# Substitutions in a minibinder against a Pseudomonas DUF4259 protein

The starting design is a 67-residue minibinder that lays two helices against a largely acidic face of its target, a DUF4259 domain-containing protein from Pseudomonas.

Target sequence: MGTWALHAFGNDEAADFLDDLTAKGDLELVTQAVQDAVEQEDYLEAPSAELALAAIEVLCALRGSPSPLFLAQKDLPEWLNAQAGRDAQVSNDTALQAIDRLLGGSSELAELYEESDENDAWRDGVLALRERVAGLAVEPQRRAQAGR

Starting binder sequence: MSERLRKIARFMAGEEEGFRGRMEAARAAGDREKMEELRERFRKRMQNLIALFLQVRAEVEAEARAQ

Here is the predicted structure of the unmutated complex.
């Protein structure tokens, strides 16, 4: 199904994000996109949700679990290799919270898809991403801080 | 206007605003490839949103007649 894949990396938010990421190599962009989605307390606007989904796909790739969607993007496989094991400063738990927020009842993107025949496919794709995040290993930066 | 339709229209307005801002930035940068990508993506996305709006409008109108 091309529709879910198109919305994950086929929107302007994701395109801008990927352009900035591949041109600048600033992994803080990943961190900020995920944190912003968690931090919107009352209502998650669709642009923030779209950015978070793109960032979480990148996060999974950085942590050893790139999706076919990620690998199909023109510049991303080469970009990933160039990172040489670098990681973003955001926990898997924060990414799971962002996913749960954008799937929840106060999410503009979820409300839009609820009107669409594509809702089931969209939710299945996001839940598959959620499962990939849940299966990632413990983040190294969090382990280093546990001894303090 | 039905709240369902109002939400879709608000989403469409946000997409248009984002497109205008991004197009302005790409034009200022002289990035013709980005401008073309923005136009094509906007056209396709707006076509899908218009189709969704019309579908929901028909559903709302049918529900109103049945009541």
């Amino acid at each position: 199904m091309g529709t879910w894949a198109l919305h994950a990396f086929g929107n302007d938010e994701a395109a801008d994000f990927l352009d900035d990421l591949t041109a600048k190599g600033d992994l803080e962009l990943v961190t900020q996109a995920v944190q912003d989605a968690v931090e919107q307390e009352d209502y998650l606007e669709a642009p923030s949700a779209e950015l978070a989904l793109a960032a979480i796909e990148v996060l999974c790739a950085l942590r050893g679990s790139p999706s076919p969607l990620f690998l199909a993007q023109k510049d991303l496989p080469e970009w990933l290799n160039a990172q040489a094991g670098r990681d973003a400063q955001v926990s898997n738990d924060t990414a799971l919270q962002a996913i749960d927020r954008l799937l929840g009842g106060s999410s503009e993107l979820a409300e839009l898809y609820e009107e669409s025949d594509e809702n089931d496919a969209w939710r299945d794709g996001v839940l598959a991403l959620r499962e990939r995040v849940a299966g990632l290993a413990v983040e190294p930066q969090r382990r280093a801080q546990a001894g303090r | 206007m039905s709240e369902r339709l109002r939400k879709i229209a608000r989403f469409m307005a946000g997409e248009e605003e984002g497109f205008r801002g991004r197009m302005e930035a790409a034009r200022a940068a002289g990035d013709r490839e980005k401008m073309e990508e923005l136009r094509e993506r906007f056209r396709k996305r707006m076509q899908n949103l218009i189709a969704l709006f019309l579908q929901v409008r028909a559903e709302v109108e049918a529900e109103a007649r049945a009541q």

Arginines and lysines on both binder helices meet target carboxylates, while the binder's Phe11 and Leu49 rest against target Leu112. All structures and binding effects here are model predictions, and experiments might show something different. Each mutant adds one binder substitution to the best design so far.

## 1. p.Arg45Ala

Problem: Arg45, on the binder's second helix, forms a salt bridge with target Glu50. What happens when alanine replaces it?

Solution: The substitution is predicted to be severely damaging, and the mutant has no reliable docking position. A methyl group cannot pair with Glu50, which suggests that the bridge helps anchor the binder.

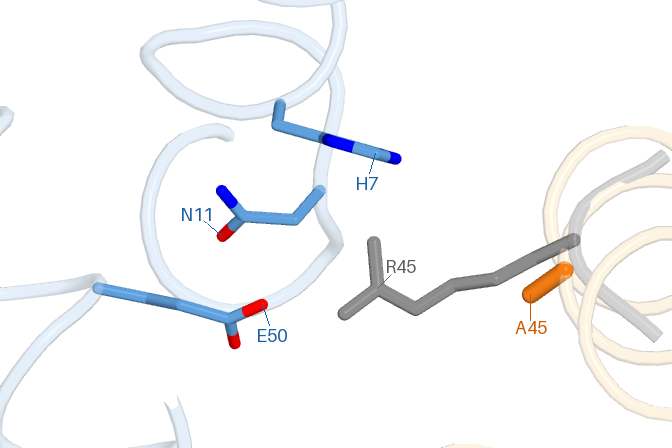
p.Arg45Ala overlaid on the earlier pose, with the old side chain gray, the new one orange, and target His7, Asn11 and Glu50 blue. Dashes in these pictures mark polar contacts in a single prediction; some don't hold up in repeat predictions, and the text doesn't count them.

## 2. p.Arg22Ala

Problem: On the first helix, Arg22 lies against target Asp12 and Asp16 and pairs with Glu13 and Asp16. How does alanine fare?

Solution: This is predicted to be very damaging, leaving the binder's placement uncertain. Alanine probably lacks both the reach and the charge to engage this acidic cluster.

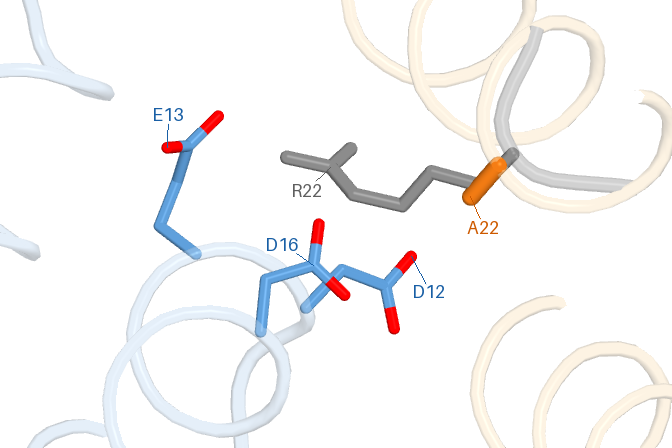
p.Arg22Ala overlaid on the earlier pose, with target Asp12, Glu13 and Asp16.

## 3. p.Arg45His

Problem: What if histidine takes the place of Arg45, the partner of target Glu50?

Solution: Histidine is predicted to be strongly damaging, and no dependable complex emerges. Though polar, it is shorter and mostly neutral, so it is likely a poor partner for a carboxylate here.

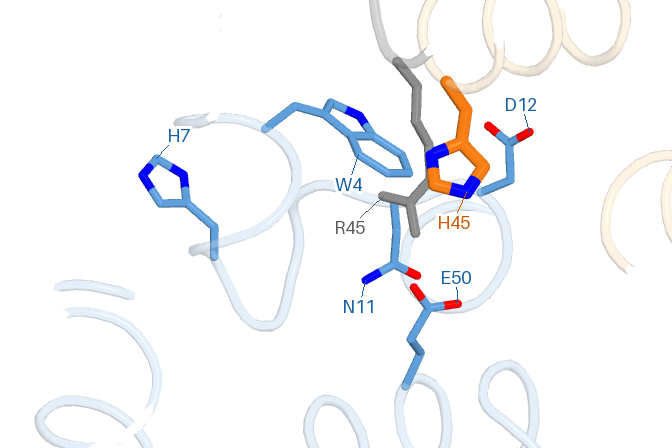
p.Arg45His with target Trp4, His7, Asn11, Asp12 and Glu50.

## 4. p.Arg45Leu

Problem: Leucine suits helices well. What does it do in place of Arg45, opposite target Glu50?

Solution: It too is predicted to be severely damaging, with the binding mode unresolved. Hydrophobic bulk apparently cannot replace the charge pair.

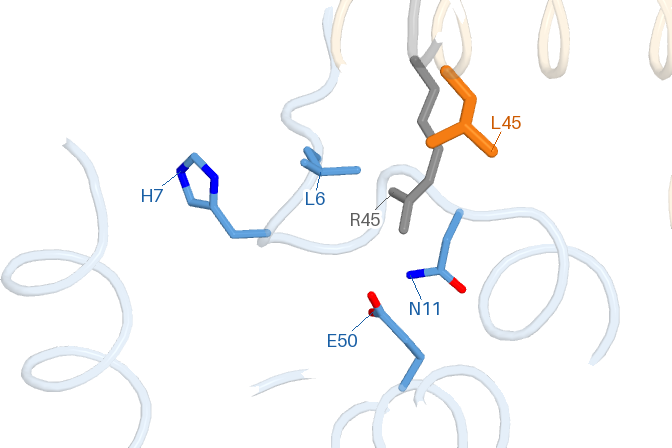
p.Arg45Leu with target Leu6, His7, Asn11 and Glu50.

## 5. p.Leu38Ile

Problem: Leu38, on the second helix, only grazes target Asp12. What follows from switching to its isomer, isoleucine?

Solution: The switch is predicted to be damaging. Ile38 makes no consistent target contact, and its branching near the backbone may suit the helix less well.

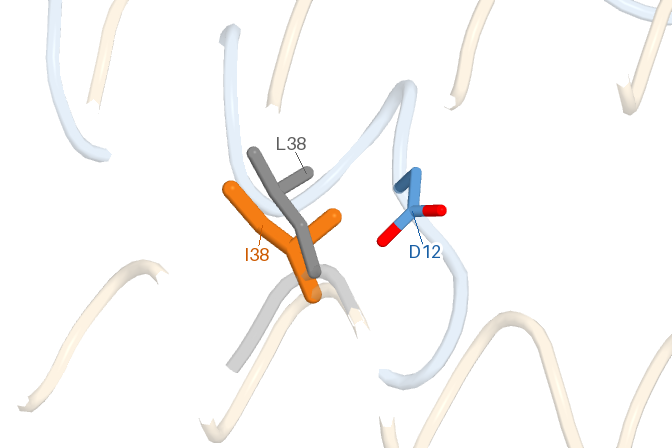
p.Leu38Ile with target Asp12.

## 6. p.Arg22Thr

Problem: Arg22 engages target Asp12, Glu13 and Asp16. How does threonine, with its hydroxyl group, compare?

Solution: Threonine is predicted to be damaging, though less so than alanine. The placement is again uncertain, and a short, neutral side chain presumably cannot sustain the salt bridges.

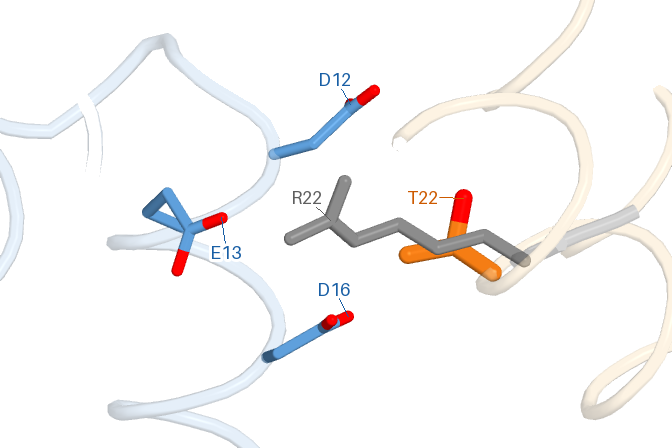
p.Arg22Thr overlaid on the earlier pose, with target Asp12, Glu13 and Asp16.

## 7. p.Gln55Lys

Problem: Gln55, late in the second helix, brushes target Glu115. What does lysine do here?

Solution: Lysine is predicted to be advantageous, and this mutant becomes the best design so far. Lys55 hydrogen-bonds to the backbone of Glu115. Its length probably allows that bond, and its positive charge may suit the acidic surroundings.

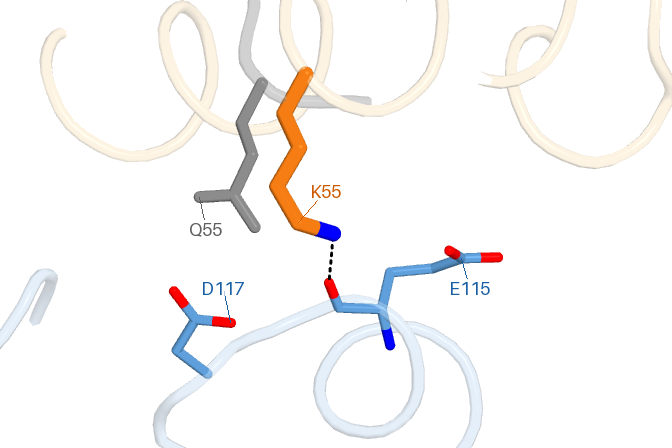
p.Gln55Lys with target Glu115 and Asp117.

## 8. p.Glu15Lys

Problem: Glu15, on the first helix, sits close to the like-charged target Glu50. What does reversing its charge do?

Solution: The reversal is predicted to be damaging. Lys15 does form a salt bridge with Glu50, but the binder's Arg41 no longer rests on target Asn11. Another positive charge near Arg45 may disturb the local arrangement, outweighing the new bridge.

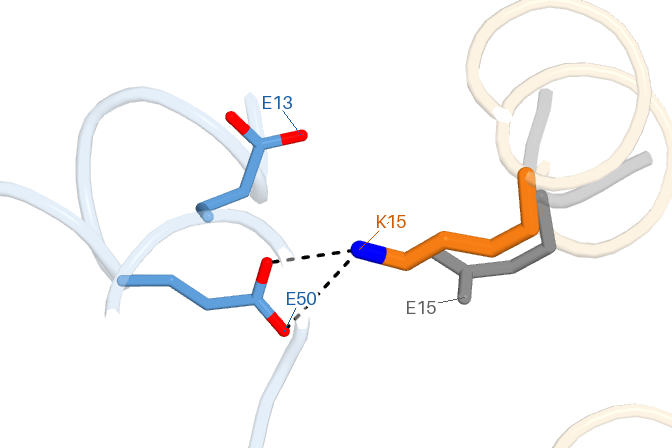
p.Glu15Lys with target Glu13 and Glu50.

## 9. p.Asn48Glu

Problem: In the Lys55 design, second-helix Asn48 hydrogen-bonds to the backbone of target Thr3 and lies against Thr3 and Trp4. How does glutamate fare?

Solution: Glutamate is predicted to be highly damaging, and the model cannot place the binder with confidence. The likely cause is an added negative charge facing an already acidic target.

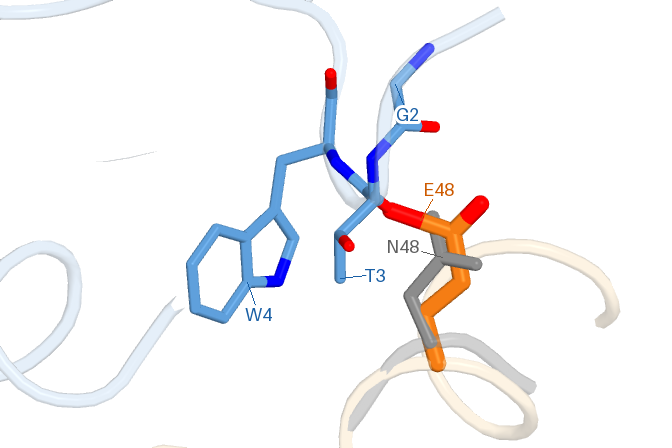
p.Asn48Glu with target Gly2, Thr3 and Trp4.

## 10. p.Phe11Met

Problem: Phe11, on the first helix, nestles against target Ala46 and Leu112. What happens with methionine, another hydrophobic residue?

Solution: The substitution is predicted to be severely damaging, with no trustworthy pose. A flexible chain probably fills this patch less well than a broad, rigid ring.

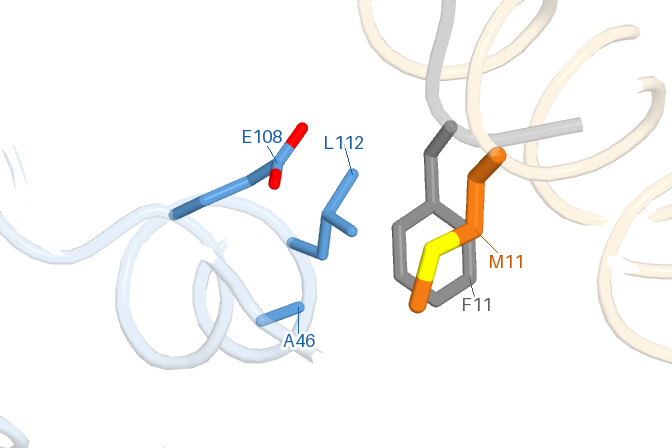
p.Phe11Met with target Ala46, Glu108 and Leu112.

## 11. p.Leu38Phe

Problem: Leu38 has only glancing contact with target Asp12. What does the larger phenylalanine do?

Solution: Phenylalanine is predicted to be damaging. Phe38 just brushes target Asp16, while the binder's Arg45 gains contact with target Trp4. These contacts do not explain the decline.

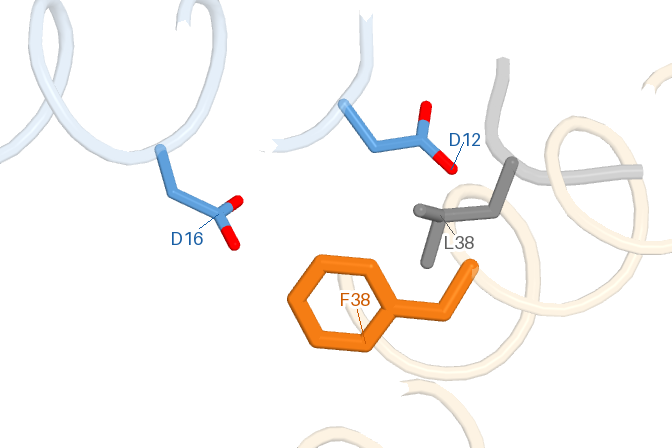
p.Leu38Phe with target Asp12 and Asp16.

## 12. p.Arg4Tyr

Problem: Arg4, early in the first helix, rests on target Glu115 and forms a salt bridge with it. How does tyrosine compare?

Solution: It is predicted to be very damaging, and the docking becomes unreliable. Tyrosine offers bulk and a hydroxyl but no positive charge, which Glu115 seems to call for.

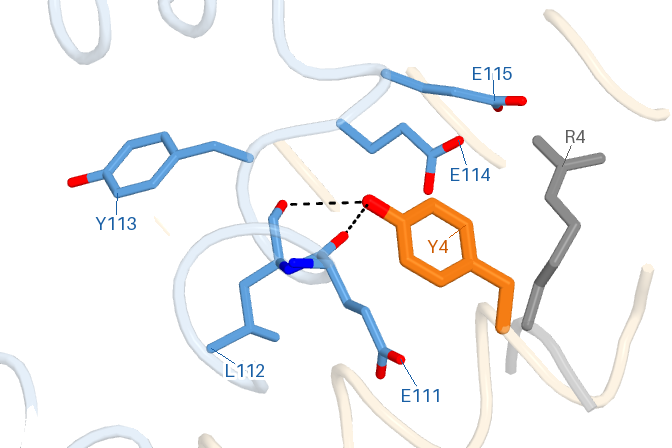
p.Arg4Tyr with target Glu111, Leu112, Tyr113, Glu114 and Glu115.

## 13. p.Ile8Leu

Problem: Ile8, on the first helix, lightly touches target Leu112. What does leucine change?

Solution: This exchange is predicted to be damaging. Leu8 touches Leu112 just as lightly, but the binder's Leu49 loses its packing against that residue. Isoleucine's shape may help hold the neighboring side chains in position.

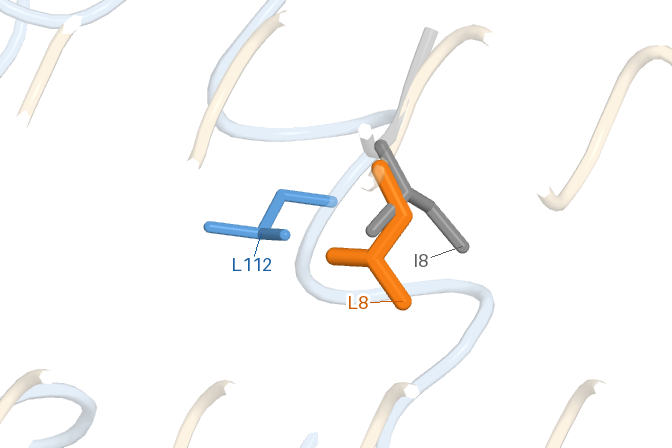
p.Ile8Leu with target Leu112.

## 14. p.Phe11Glu

Problem: What happens when glutamate replaces Phe11, which covers target Ala46 and Leu112?

Solution: Glutamate is predicted to be strongly damaging, and no convincing complex forms. As with methionine, the ring is gone, and a carboxylate is probably also unwelcome on a nonpolar patch beside target Glu108.

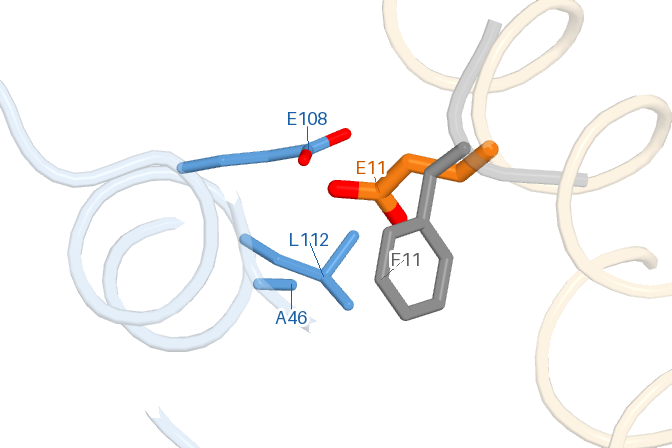
p.Phe11Glu overlaid on the earlier pose, with target Ala46, Glu108 and Leu112.

## 15. p.Glu16Arg

Problem: Glu16, on the first helix, has no consistent contact with the target. What does arginine do there?

Solution: Arginine is predicted to be advantageous and joins Lys55 in the best design so far. Arg16 makes no lasting target contact either, so direct interactions do not explain the gain. A more positive binder may be drawn to the acidic target, or the helix itself may benefit.

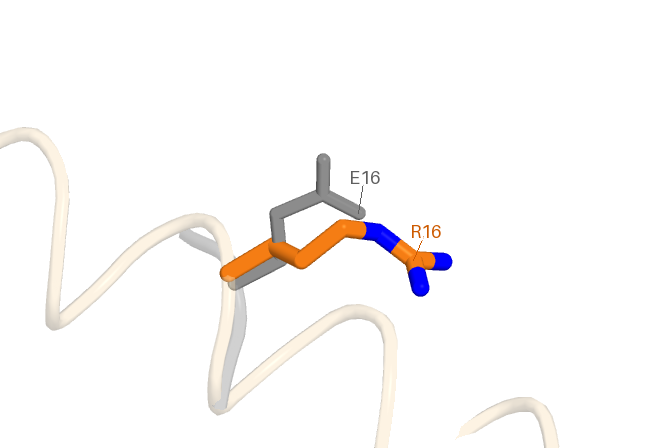
p.Glu16Arg, with no target residue near enough to be drawn.

## 16. p.Arg45Trp

Problem: With Arg16 and Lys55 in place, Arg45 still pairs with target Glu50. How does tryptophan fare instead?

Solution: Tryptophan is predicted to be severely damaging, and the pose is left in doubt. Small and large neutral residues have now fared alike here, pointing to the missing charge.

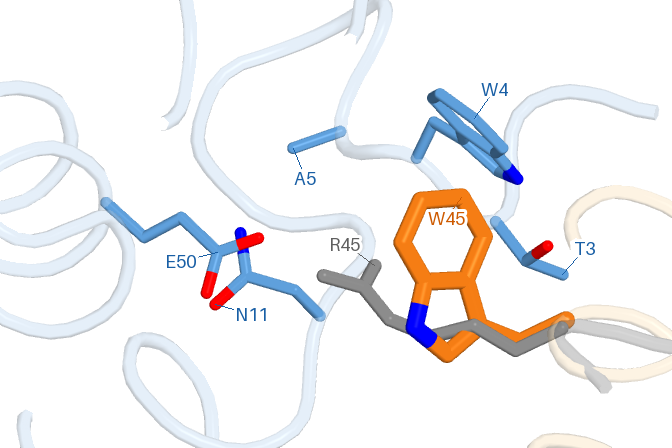
p.Arg45Trp overlaid on the earlier pose, with target Thr3, Trp4, Ala5, Asn11 and Glu50.

## 17. p.Arg45Lys

Problem: What if lysine, also positive, replaces Arg45 opposite target Glu50?

Solution: Lysine is predicted to be damaging, although less than the neutral replacements. Lys45 keeps the salt bridge. Charge therefore seems to do much of the work, with arginine's longer reach and flat guanidinium group probably giving the better fit.

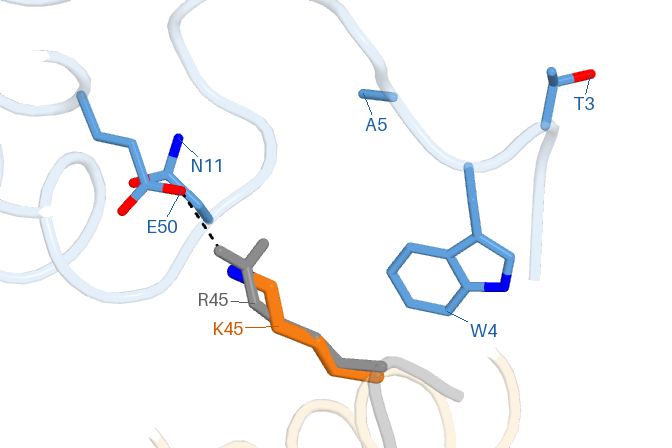
p.Arg45Lys with target Thr3, Trp4, Ala5, Asn11 and Glu50.

## 18. p.Asn48Phe

Problem: Asn48 hydrogen-bonds to target Thr3 and leans on Trp4. What does phenylalanine do in its place?

Solution: The substitution is predicted to be advantageous and is kept. Phe48 lies against target Ser116, giving up asparagine's contacts, and the binder's Leu49 also leaves Trp4. Ring packing apparently more than repays these losses, which suggests that glutamate's problem here was its charge more than the lost hydrogen bond.

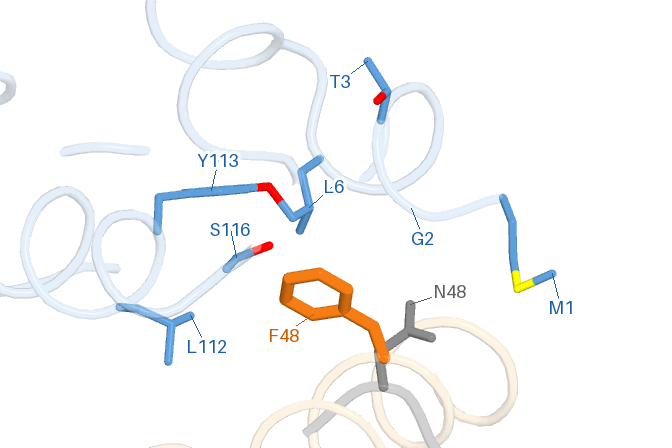
p.Asn48Phe with target Met1, Gly2, Thr3, Leu6, Leu112, Tyr113 and Ser116.

## What this target wants from a binder

The best design overall carries p.Glu16Arg, p.Asn48Phe and p.Gln55Lys. It is predicted to be far better than the start, with a confidently modelled interface.

Final binder sequence: MSERLRKIARFMAGEREGFRGRMEAARAAGDREKMEELRERFRKRMQFLIALFLKVRAEVEAEARAQ

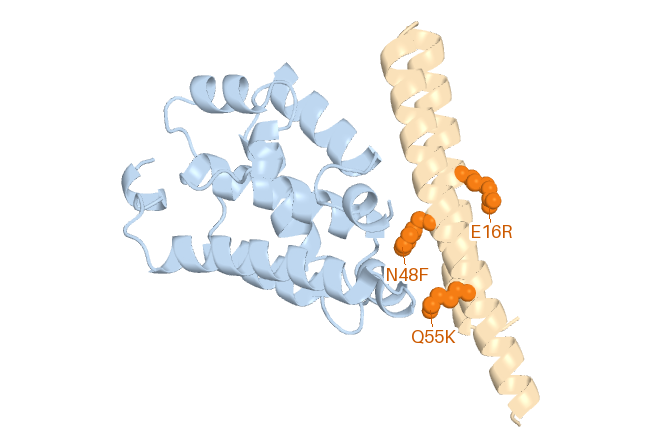
The final complex, with the target pale blue, the binder pale orange, and the substituted side chains as orange spheres.

The predictions favor long, positive side chains facing the target's acids: binder Arg4 at Glu115, Arg22 at Glu13 and Asp16, and Arg45 at Glu50, where even lysine falls short. Lys55 adds a hydrogen bond to the target backbone, and Arg16 is favored without a steady contact. The binder's Lys7, Lys34 and Arg41 also form salt bridges, but were not varied.

Among these charges, the predictions favor aromatic rings, with binder Phe11 on target Ala46, Glu108 and Leu112, and Phe48 on Ser116. Binder Leu49 and Leu52 also cover target Leu112, while Ile8 and Leu38 outperform the replacements tried despite their light contacts.

They disfavor neutral residues at binder positions 4, 22 and 45, losing the ring at 11, and glutamate at 48. Positive charge does not help everywhere: lysine at binder position 15 gains a salt bridge, yet is predicted to make the design worse.